Q: The target is Immunity protein 48 from Bacillota, possibly just one domain of it: MKENTVNEAIEMVDKFLSLVTIDLDDDLDKQLVAAYIFGMLNGKAHEELIQPTDVQALMIRIGIDKLSYPTETAYQMTQFMIDATDREFHPTVNDIIHRGIEAYYLFVEKNYDKLVGDFKYIIETIKQE

The starting design is a 63-residue minibinder: MRLTWKEYLMEWYGLTEEEFEKFREFNKKIREKVRKFFKNNGLDWEKLLELLREEYEEFFKEL

In silico complex, binder last:
Amino acid sequence: MKENTVNEAIEMVDKFLSLVTIDLDDDLDKQLVAAYIFGMLNGKAHEELIQPTDVQALMIRIGIDKLSYPTETAYQMTQFMIDATDREFHPTVNDIIHRGIEAYYLFVEKNYDKLVGDFKYIIETIKQE
Amino acid sequence: MRLTWKEYLMEWYGLTEEEFEKFREFNKKIREKVRKFFKNNGLDWEKLLELLREEYEEFFKEL
């Protein structure tokens, strides 16, 4: 994977995290934002032909560096997101991943208002359950 | 339409559903290798990427 592509993915996540309000000490917030980010990485990977194994490595890195996952569990978190790409495994996380995929395109279009609004909507909807 | 990681992986390597299930089981097995990697190398992201590429290339070669 090209160094520019890695940097762009990290910058995208950094920008996204600067736009939203999350509590990384809340396990639910942490899981939901991780799923959304995984979706965004999937969108970027498909559009830029980033190797799927590189997406896995990027998600592990982001989990540790940006989302406060311990090194011991970052691989398991990433595997959980991968498993959740099958809706039957976890319908709620699957929905968040798909919204994250769309969020990548909103990010590229610099439509940050819709991006933030979508993230807020899905998070608030899930927490009302 | 828009591809999840599973769909993208299957497209990238030309996998059937059955082959993806074999990959999923294999992927669970590398968990211990990744844990040992972090203990031995710390947060060396380039080497982590190389580890995953090598493990998956070896698996897909045997598939």

How does it sit on the target?

A: Every structure and outcome here is a computational prediction, and none comes from an assay. The binder has three helices. On the first, W5 nestles among the target's F38, P52, V55 and I82. The second runs past target Y75, and the third lies along target T53 to D65. Each candidate mutates the parent sequence, meaning the best binder design so far.

Q: Is W45N expected to enhance or reduce affinity?

A: It is expected to reduce it greatly. W45, on the binder's third helix, rests against target R61, I64 and D65, which asparagine hardly reaches. A small polar side chain probably cannot replace the broad ring's coverage.

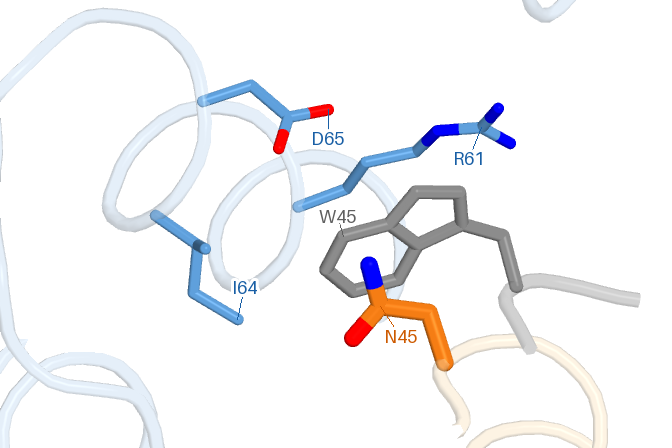
W45N beside target R61, I64 and D65, with the old side chain gray, the new one orange and target residues blue. Each close-up shows one of several predicted models, with close polar atoms joined by dashes; the discussion ignores those that don't recur across predictions.

Q: Does the K28R candidate improve binding?

A: No, predicted binding is about the same. This second-helix lysine has no steady target contact, and arginine only grazes target D83.

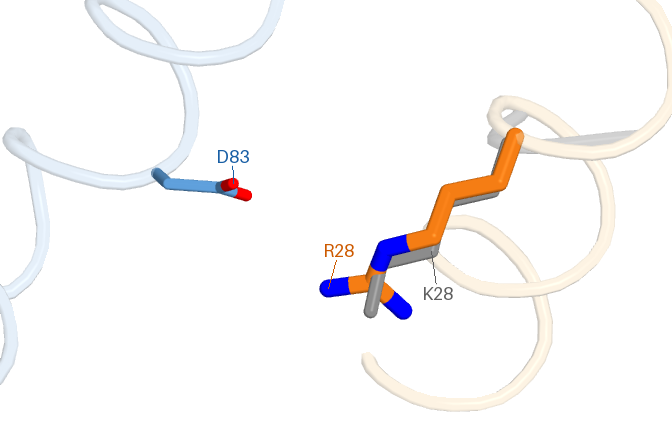
K28R with target D83.

Q: Before I order V34R, does it hurt binding?

A: Yes, predicted binding suffers badly. The second-helix valine leans on target Y75. Arginine keeps that contact and adds a hydrogen bond, but binder N27 loses its hydrogen bond to target Q56 and its backbone bond to target Y75. The long, charged side chain may unsettle its neighbors.

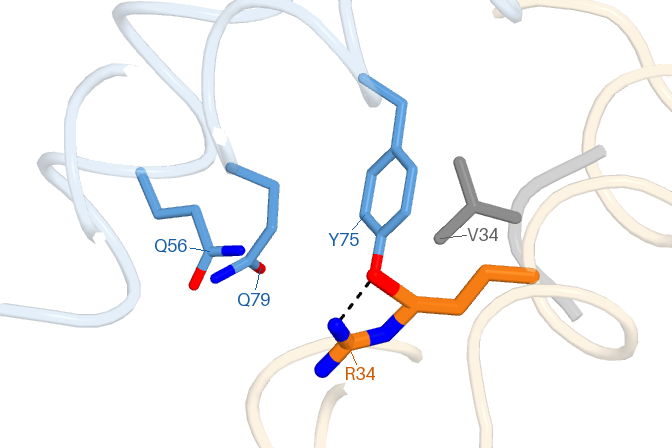
V34R with target Q56, Y75 and Q79.

Q: Should I expect T4W to raise or lower affinity?

A: Expect it to lower affinity. In the binder's opening loop, threonine touches target T85 and H98. Tryptophan meets target H98 and I101 instead, and binder K6 loses its salt bridge to target D86, suggesting that the bulk displaces this segment.

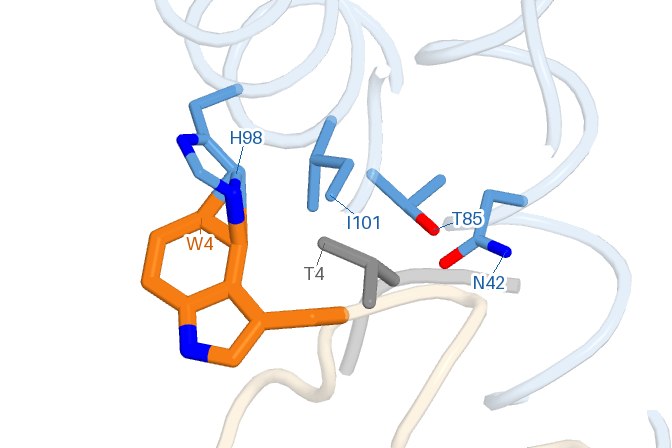
T4W with target T85, H98 and I101.

Q: Is W5F an improvement?

A: Yes, a large predicted improvement, and it enters the parent sequence. Phenylalanine keeps the contacts with target F38, P52, V55 and I82 and the backbone hydrogen bond to target N42. It gives up tryptophan's hydrogen bond to the target P52 backbone but reaches target T85, to which binder K6 now makes a backbone hydrogen bond. The smaller ring may seat better in this mostly hydrophobic pocket, outweighing hydrogen bonds also lost by binder Y13 and N27.

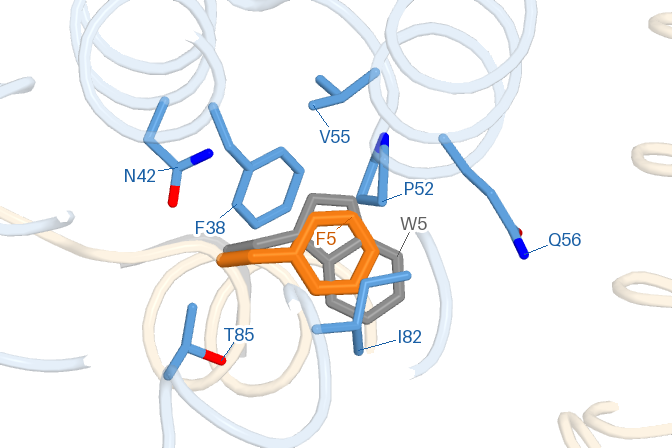
W5F with target F38, N42, P52, V55, I82 and T85.

Q: Would I30L hurt binding?

A: No, it is predicted to help, so it joins W5F in the parent sequence. Both side chains lie against target Y75 from the second helix, and binder R53 loses a hydrogen bond to target Q51, so the contacts don't explain the gain. Leucine's greater preference for helices may contribute.

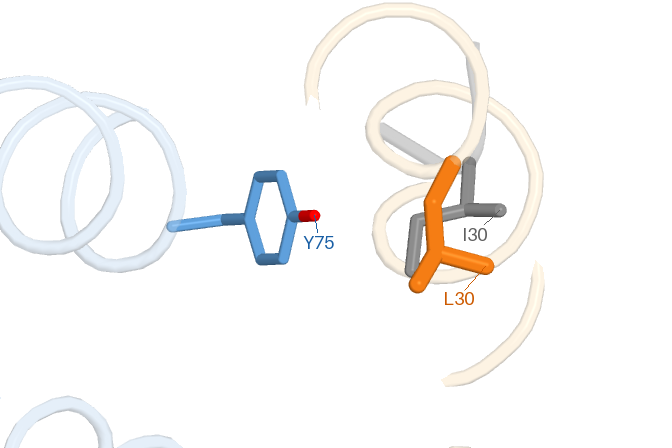
I30L with target Y75.

Q: Is F38W expected to strengthen or weaken binding?

A: It is expected to weaken it. The binder's F38, on the second helix, fits against target I60, I64 and T71. Tryptophan loses the I64 contact, and binder L30 comes away from target Y75. The larger ring seems to fit this patch less well.

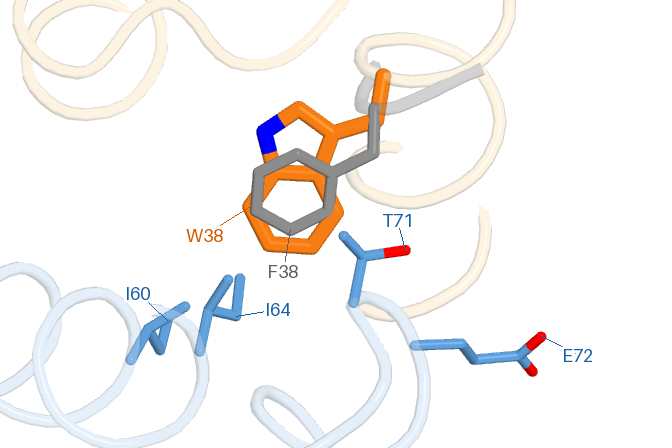
Binder mutation F38W with target I60, I64 and T71.

Q: Does the L52R candidate bind better?

A: No, the prediction is a severe regression. The third-helix leucine sits against target Q56 and A57. With arginine, the binder cannot be placed reliably, so there are no new contacts to interpret. One possibility is that this snug spot cannot accommodate a long, charged side chain.

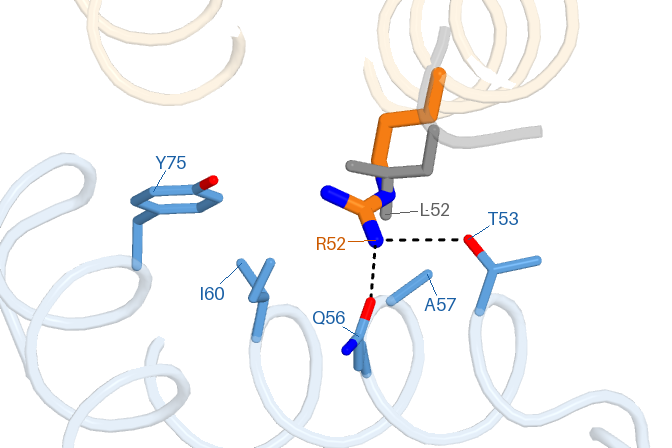
L52R with target Q56, A57 and nearby residues.

Q: Before F5V goes on the order sheet, does it harm binding?

A: Yes, modelled binding suffers. Valine keeps target T85 but loses the ring's contacts with target F38, P52, V55 and I82, lying against target N42 and H98 instead. It is probably too short to fill the pocket.

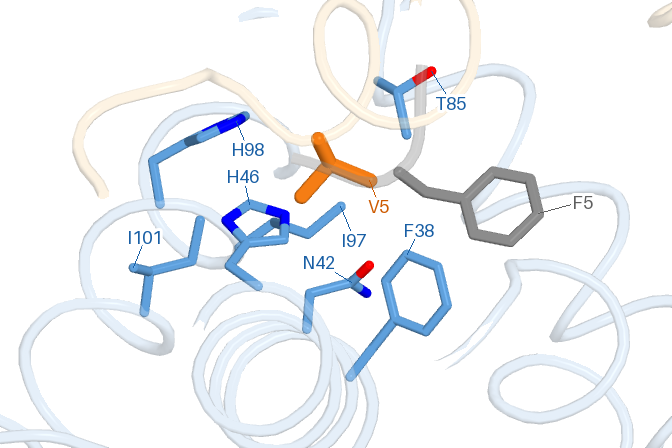
F5V with target F38, N42, T85 and H98.

Q: Which way is R2E expected to move affinity?

A: Neither way appreciably, in the prediction. Arginine in the opening loop touches target I101, E102 and Y105, forming a salt bridge with E102. Glutamate keeps the I101 contact and puts a like charge near target E102. That salt bridge apparently contributes little, perhaps because a loop can adjust.

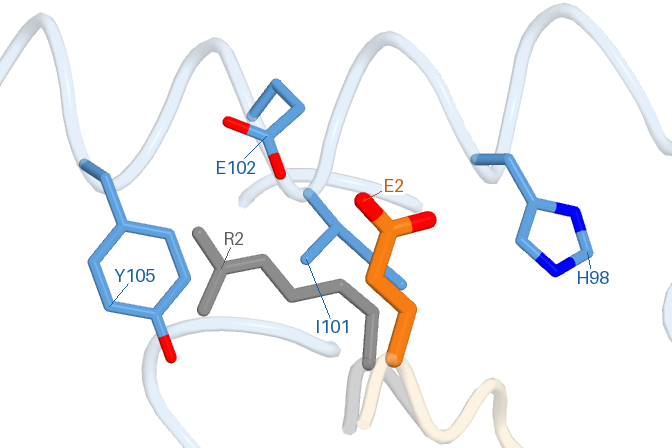
R2E with target I101, E102 and Y105.

Q: Does F38Y represent an improvement?

A: No, a large computed regression. Where phenylalanine sits firmly against target I60, I64 and T71, tyrosine only skims them. Its added hydroxyl is probably hard to accommodate on this largely nonpolar surface. Together with the tryptophan result, this suggests little tolerance for extra size or polarity.

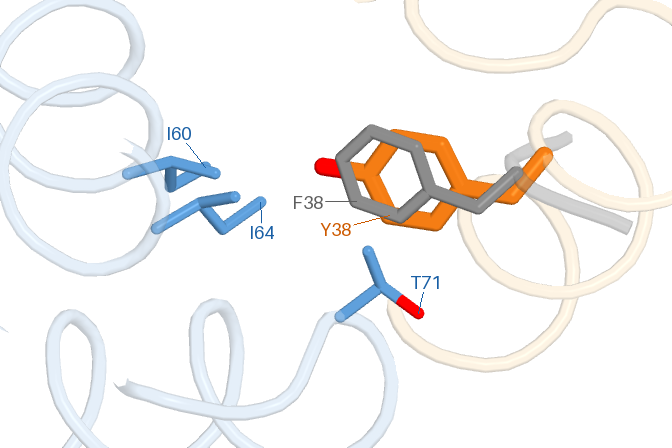
Binder mutation F38Y with target I60, I64 and T71.

Q: Does R24K cost any binding?

A: No, it is predicted to be essentially neutral. From the second helix, arginine forms salt bridges with target D83 and D86. Lysine keeps the bridge to D86 and still touches D83, so either positive side chain seems adequate beside this acidic patch.

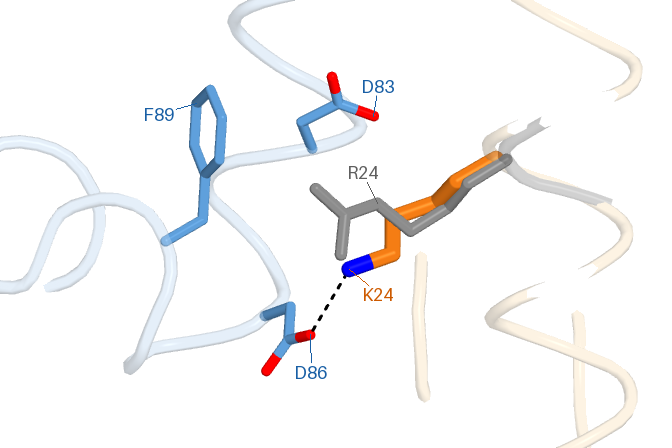
R24K with target D83, D86 and F89.

Q: Is V34A expected to enhance or reduce affinity?

A: It is expected to reduce it. Alanine still touches target Y75, as valine does, but presumably covers less of the ring. Since arginine also fares poorly, the position seems to suit a medium-sized hydrophobic side chain.

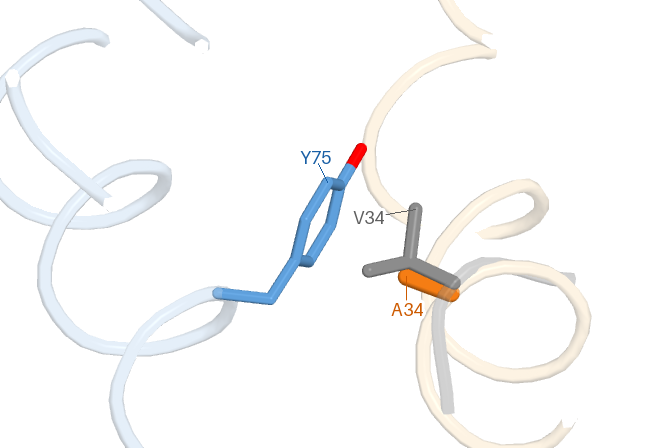
V34A with target Y75.

Q: With W5F and I30L in the parent sequence, is K28R an improvement?

A: No, computed binding is neither better nor worse. Lysine and arginine each just brush target Q79, which fits a position at the rim of the interface.

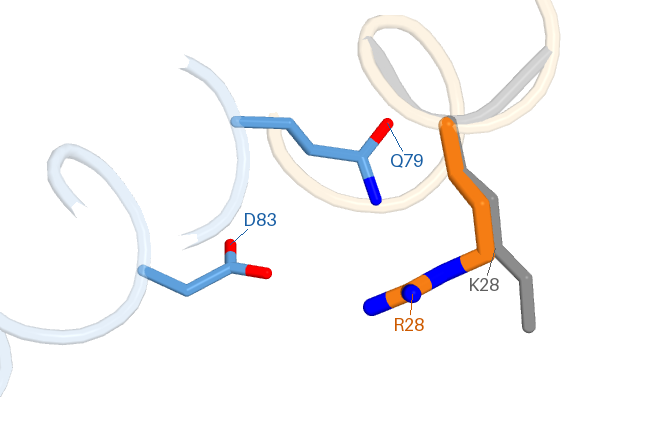
K28R with target Q79 and D83.

Q: If I order K28Y, does binding suffer?

A: No, the predicted effect is essentially neutral. Tyrosine settles against target Q79, which lysine scarcely reaches, but the added contact apparently brings no net benefit. The parent sequence keeps lysine.

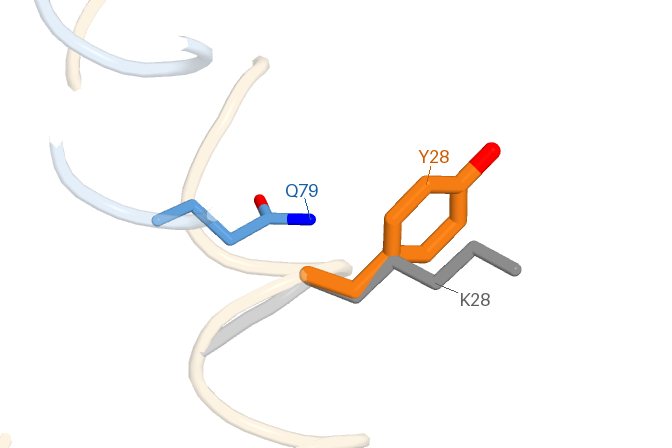
K28Y with target Q79.

Q: Should F5Q raise or lower affinity?

A: It is expected to lower it sharply. Glutamine keeps contact with target F38 and T85 and the backbone hydrogen bond to target N42, but loses target P52, V55 and I82. A polar amide is probably a poor substitute for a ring among these nonpolar side chains.

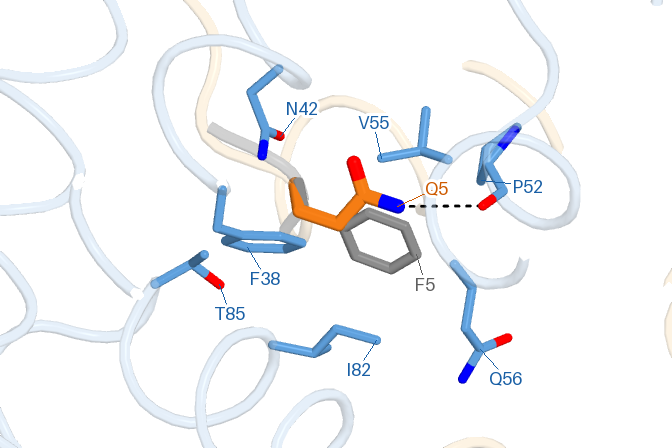
F5Q with target F38, N42, P52, V55, I82 and T85.

Q: Which design comes out best overall?

A: The one carrying W5F and I30L, which is predicted to bind far better than the start and has a confidently modelled interface: MRLTFKEYLMEWYGLTEEEFEKFREFNKKLREKVRKFFKNNGLDWEKLLELLREEYEEFFKEL

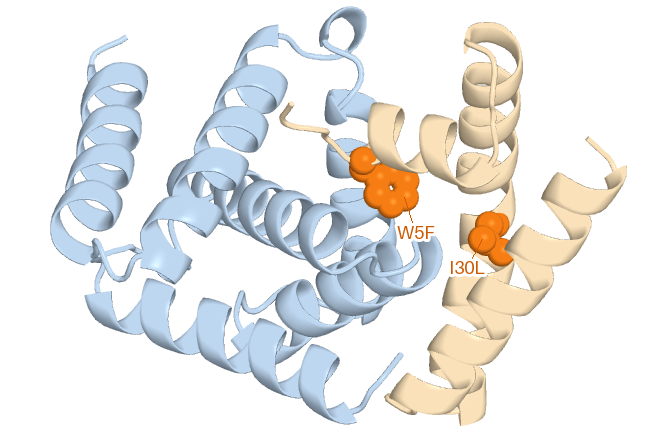
The whole final complex, with the target pale blue, the binder pale orange and the W5F and I30L side chains as orange spheres.

Q: What does this target want from a binder?

A: The predictions favor hydrophobic side chains sized to their sites. At binder position 5, phenylalanine suits the pocket formed by target F38, P52, V55 and I82 better than tryptophan, valine or glutamine. Phenylalanine is also preferred at binder position 38, against target I60, I64 and T71. Binder L30 and V34 cover target Y75, while on the third helix W45 supplies a broad ring against target R61 and I64, and L52 an aliphatic contact with target Q56 and A57. Binder Y8, W12 and N27 also sit in the interface, though no candidate tests them.

The predictions disfavor arginine at binder positions 34 and 52, tryptophan at 4, extra bulk or a hydroxyl at 38, and small or polar replacements at 5, 34 and 45. The mutations at binder positions 2, 24 and 28 change little, suggesting that the fit of the hydrophobic contacts matters more here than adjusting those charged side chains.